Mutating a minibinder against a DUF370 protein

Target, a DUF370 domain-containing protein from Eubacteriales: MILHIGAREMVFLKDIVAIIRYEGLSQSKDGKSYLGELKAQNHLVDISGGRPSSLVVLKDGRCYLSAISAPTLLHRYEEGGLLDGDEQL

Starting minibinder: NEEEKKELEKEIKRFIKTLIPLLKLLKDALKDPESYQIFFLPLFDSEEYRVMSKIFKKNKELFDKFKELEKEGYDGNKYAKAIIEFLEFIENLQ

Modelled complex:
Amino acid sequence: MILHIGAREMVFLKDIVAIIRYEGLSQSKDGKSYLGELKAQNHLVDISGGRPSSLVVLKDGRCYLSAISAPTLLHRYEEGGLLDGDEQL
Amino acid sequence: NEEEKKELEKEIKRFIKTLIPLLKLLKDALKDPESYQIFFLPLFDSEEYRVMSKIFKKNKELFDKFKELEKEGYDGNKYAKAIIEFLEFIENLQ
């Protein structure tokens, strides 16, 4: 079971720890500090194309900045992370 | 078997350490729960919770509560107190 998180990136559902709204991260001191630490450790992969909307946190500590909103990713997760849901069989 | 269980214990312990940096975000989220949301996904399956309960016997109640929080939804802000207590307990074990 995999989740499409944007820019052709996909992650296994079982590897996801949390999905965080970027707006909250970018507006708080602790959120900015967290993002900075991820960057310093090379654990932050930006696949948002300059429009971050969510942070997807993985079990190994790596994180993706995605252009897809956190509510949308959560909805996809609840549907089972369909691989080909956008192609319309 | 015993080797697979020991490997699973190592993976669970390593994974729990990745949760500790989230403590500040959870505390910040309690201050403004409507604007700042963290959606925790189901972290462990039933076998993983069983293994965790053995590893952290004196904190089984906290792990069972954490499992119940996952049943209620994925909004960590709603259940942040219990998650914070769990993570602070794990941090203090180190």

At the site, the binder's short strand paired with target residues V17 to R21, while its first helix lay against target Y34, K59 and G61. All structures and outcomes here came from computation, not experiment. Each variant was built on the reference, the best design up to that point.

We begin with K24->R + E34->D + I38->M + F39->W. Binder K24 touched target D30, E34 grazed R21, I38 met I20, and F39 lay on I19, A70 and L74. Predicted affinity was about maintained, and the reference stayed. R24 and D34 made no lasting contact, but M38 and W39 kept most of the strand's packing, suggesting some latitude there.

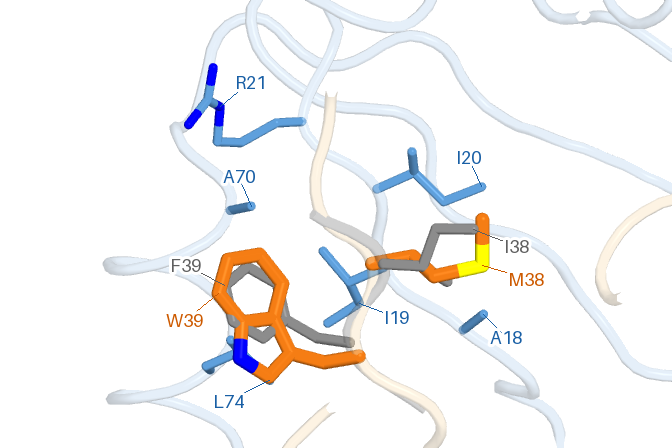
F39->W and I38->M near target I20, A70 and L74, with old side chains gray, new ones orange and target residues blue. The close-ups each come from a single predicted structure, whose polar contacts are dashed; the text counts only contacts that most of the models share.

In P42->V + L43->R, the proline had rested on target Y77, and the leucine's backbone had hydrogen-bonded to K59. The binder appeared to outbind the reference, and replaced it. V42 packed on target V17, R43 kept the bond, and binder L41 gained L74 and a backbone bond to Y77. Removing the rigid proline may have let the loop settle.

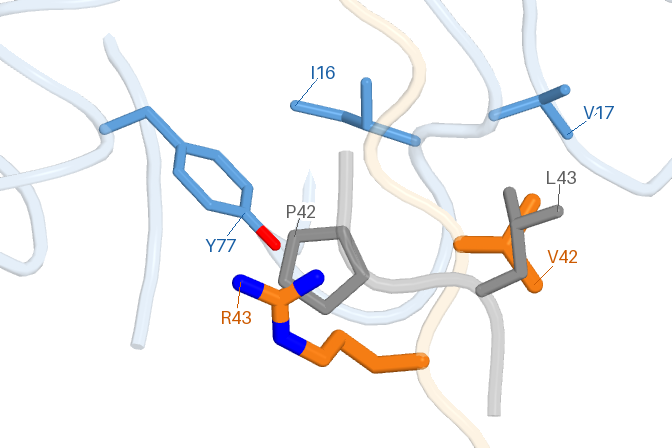
L43->R and P42->V beside target I16, V17 and Y77.

Next came L22->F + Y36->M + L41->D + E48->L. Binder L22 touched target Y34, Y36 bonded to S28, L41 packed against I19, L74 and Y77, and E48 formed a salt bridge with K59. In silico, affinity fell sharply, and no reliable pose emerged. Placing a carboxylate in L41's hydrophobic niche was a plausible cause.

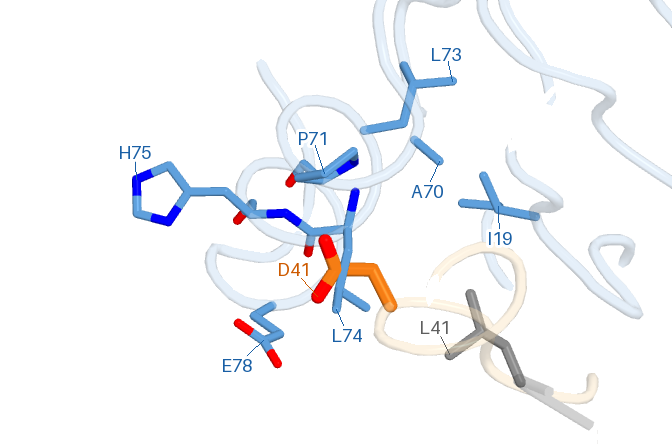
L41->D overlaid on the earlier pose, near target I19 and L74.

Y36->N + V42->W + F44->M + E48->I changed residues touching target S28, V17, K59 (lightly) and K59, respectively. This variant was predicted to come out behind. Binder N36 found a backbone bond to target R21, but W42 only brushed the surface, and M44 and I48 made no steady contact. Losing the salt bridge probably contributed.

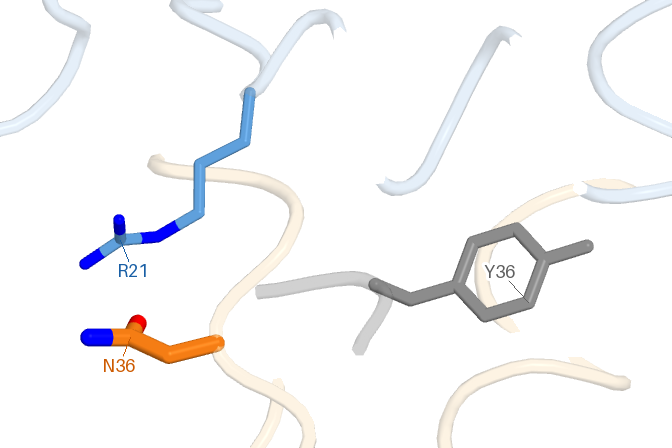
Y36->N beside target R21, with the old binder overlaid on the new pose.

In T18->S + L25->K + E34->Y + S35->E, binder T18 had engaged target K59 and G61, and L25 had packed on target L25, D30 and Y34; the other two grazed R21. Predicted affinity decreased greatly, with no trustworthy pose. A charged lysine may have suited that largely nonpolar patch poorly.

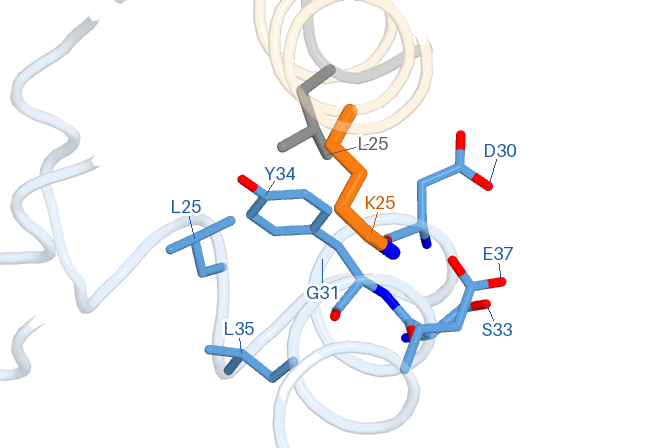
L25->K overlaid on the earlier pose, near target L25, D30 and Y34.

F15->T + L25->F + Q37->E replaced that same leucine, along with F15, on target V17 and K59, and Q37, backbone-paired with R21. The modelled binder underperformed the reference. The pose shifted, with F25 facing target I20 and G24. E37 made a salt bridge to R21 but lost the backbone bond and approached target E23, apparently a poor exchange.

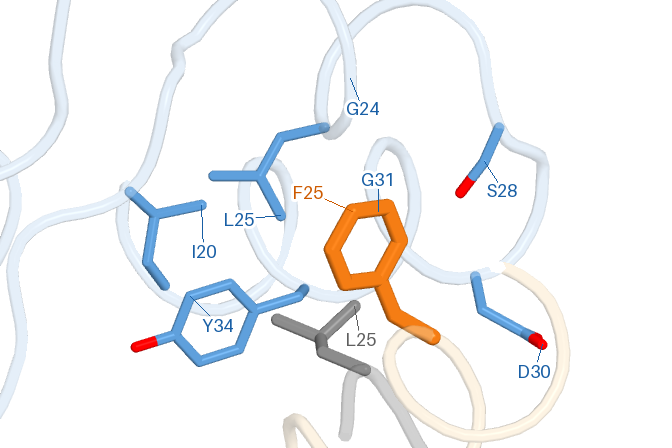
L25->F among target I20, G24, L25 and Y34.

For L22->V + K24->A + S35->E + R43->S, the old residues had touched target Y34, D30, R21 (lightly) and K59, respectively. Computed affinity dropped. Binder S43 retained the backbone bond, but V22 scarcely reached Y34 and A24 left D30, so shortening the helix's side chains probably cost packing.

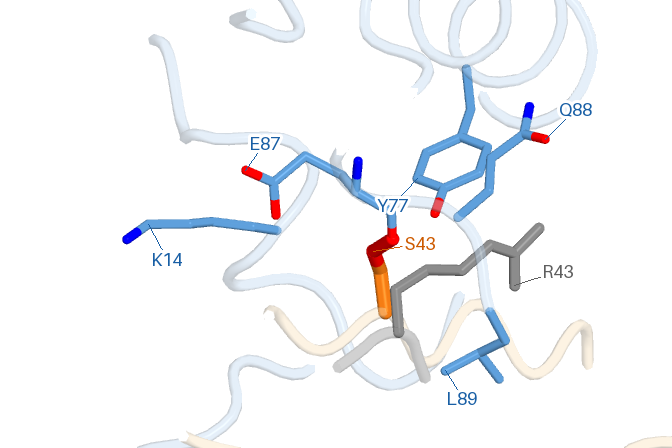
R43->S near target K14 and Y77.

Then came P21->L + L22->M + F39->Y + Y74->L. Binder P21 and L22 lay on target Y34, F39 covered I19, A70 and L74, and Y74 had no stable partner. The variant was predicted to come out ahead, and became the reference. L21 reached target E37 as well as Y34, M22 and Y39 preserved their contacts, and binder F15 gained a backbone bond to K59. Replacing a proline may have regularized the helix, though no mutation was tested alone.

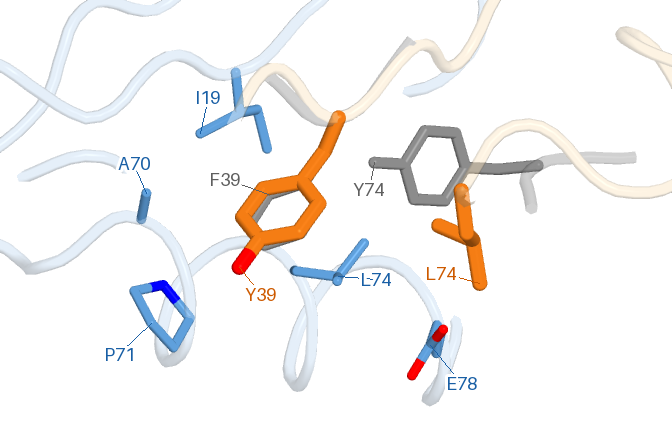
F39->Y and Y74->L near target A70, L74 and E78.

In R14->E + L25->F, the arginine had leaned on target D60, and the leucine on target L25, D30 and Y34. Predicted affinity decreased. E14 left D60, perhaps repelled by its like charge, while F25 again faced target I20 and G24, and binder T18 lost its bond to K59.

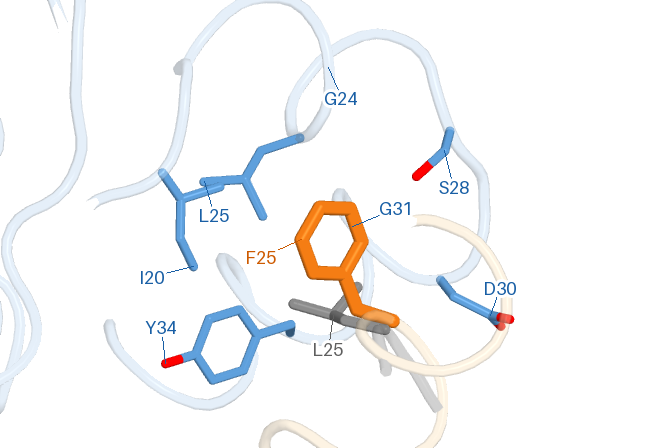
L25->F among target I20, G24, D30 and Y34.

L25->F + I38->V + F40->L combined that helix mutation with changes to strand residues resting on target I20 and V17. The binder appeared to outbind the reference, and all three were kept. Now F25 packed on target S33 and Y34, V38 and L40 held their contacts, and binder M22 gained V17 and A18. The smaller strand residues may have let the helix sit closer, which would explain why phenylalanine fared differently here.

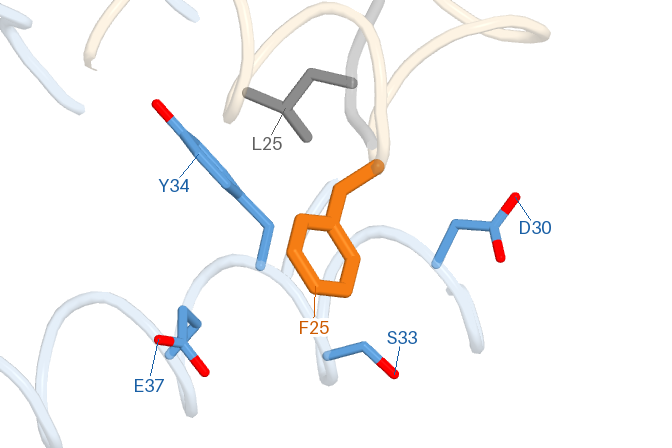
L25->F near target S33 and Y34, with the old binder overlaid on the new pose.

In Q37->K + V38->L + L40->F + V42->L, binder Q37 had touched target R21 and P71, V38 had met I20, and L40 and, faintly, V42 had met V17. In silico, affinity fell steeply. K37 lost P71, and binder M22 lost V17 and A18, consistent with bulkier strand residues crowding out the helix.

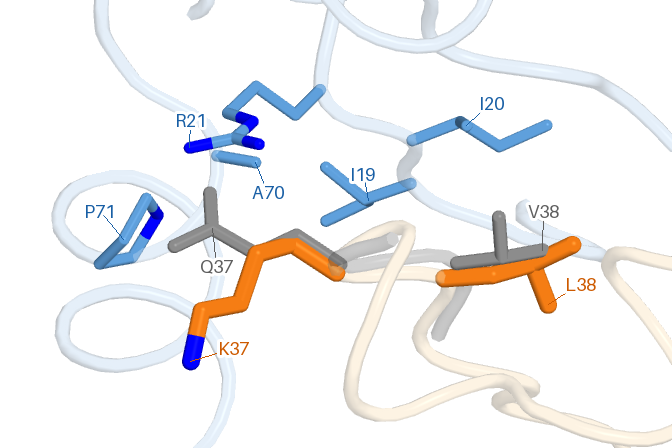
Q37->K and V38->L near target I20, R21 and P71.

T18->Q + M22->V + L26->Y + Y39->M altered binder contacts with target G61 (T18), V17, A18 and Y34 (M22), L25 and Y34 (L26), and A70 and L74 (Y39). It was predicted to fall far behind, without a dependable pose. Disturbing helix and strand packing together was probably too much.

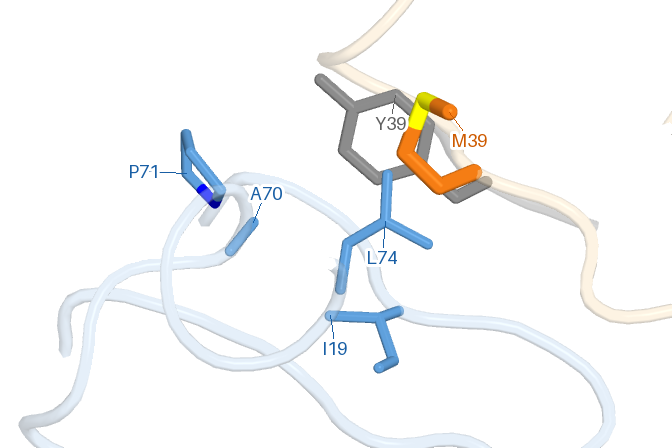
Y39->M near target I19, A70 and L74.

In F25->Y + Y36->R + L40->I + E48->A, binder F25 had lain on target S33 and Y34, Y36 had skimmed R21, L40 had packed on V17, and E48 had paired with K59. Predicted affinity decreased. Y25 added target E37, but I40 hardly met V17 and the salt bridge vanished, losses that likely outweighed the gain.

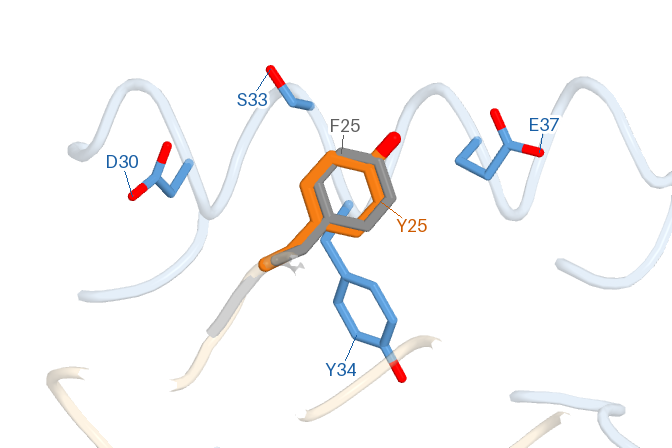
F25->Y near target S33, Y34 and E37.

F15->M + T18->N + L40->Y changed binder F15, on target V17 and K59, T18, bonded to G61, and L40, on V17. The modelled binder underperformed the reference. M15 lost V17 and its backbone bond, N18 lost its hydrogen bond, and Y40 barely reached V17, suggesting a looser fit overall.

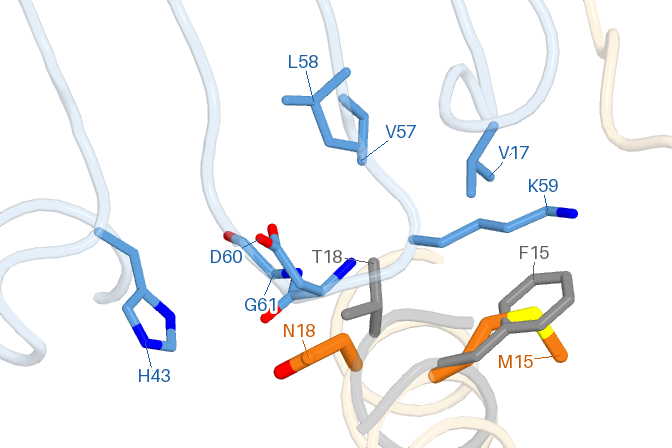
T18->N and F15->M near target V17, K59 and G61.

In L26->W + V38->E + Y39->L, the old residues had covered target L25 and Y34, I20, and A70 and L74, respectively. Computed affinity plunged. W26 added target I20, but E38 merely grazed it, L39 lost A70 and L74, and binder Q37 came away from R21. A charge facing I20 and a missing aromatic ring probably loosened the strand.

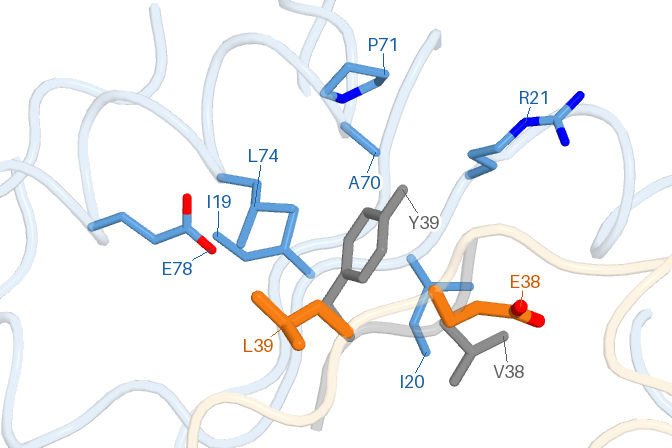
Y39->L and V38->E near target I20, A70 and L74.

In S35->D + Q37->E, the serine had no regular partner, while the glutamine touched target R21 and P71. The variant was predicted to come out behind. Binder D35 only brushed R21, and E37 kept the backbone bond but lost its packing. Neither acid formed a salt bridge, which may explain why the nearby arginine offered no compensation.

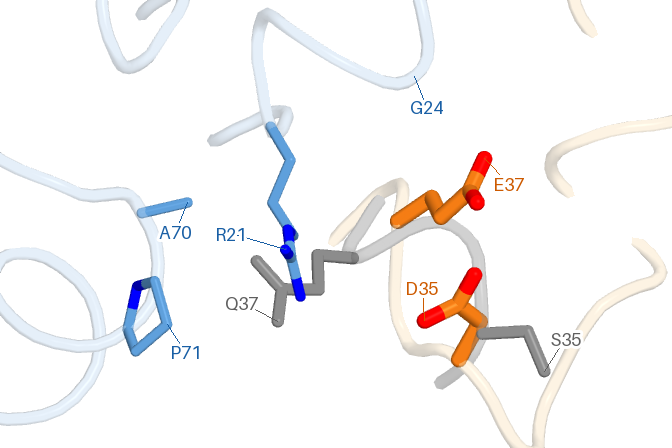
Q37->E and S35->D near target R21 and P71.

The best design overall, predicted to bind far better than the start and with a confidently modelled interface, carried P21->L + L22->M + L25->F + I38->V + F39->Y + F40->L + P42->V + L43->R + Y74->L.

Its sequence: NEEEKKELEKEIKRFIKTLILMLKFLKDALKDPESYQVYLLVRFDSEEYRVMSKIFKKNKELFDKFKELEKEGLDGNKYAKAIIEFLEFIENLQ

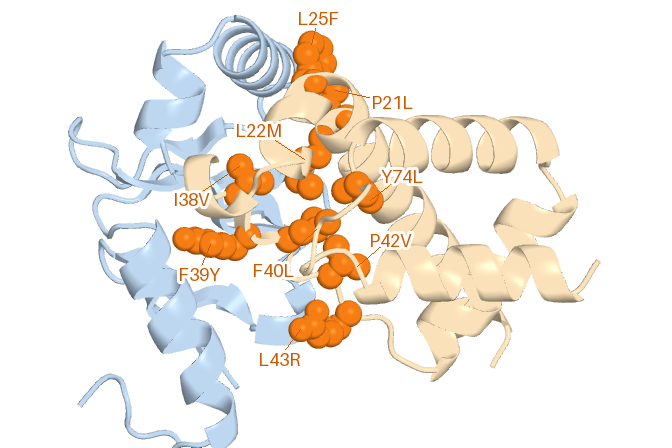
The final complex, with the target pale blue, the binder pale orange and mutated side chains as orange spheres.

So what did this target want? The predictions favored a binder strand backbone-paired with target V17, I19 and R21, with glutamine at 37, modest aliphatic residues at 38 and 40, an aromatic at 39 over target A70 and L74, and leucine at 41. On the helix, they favored hydrophobic residues at 21, 22, 25 and 26 around target Y34, with phenylalanine at 25 succeeding only alongside the slimmer strand. Binder R14, F15, T18 and E48 were best retained against target K59 to G61. Since mutations came in groups, the warnings remain inferences: avoid charges at binder 25, 37, 38 and 41, extra bulk at 40, and losing the salt bridge to target K59.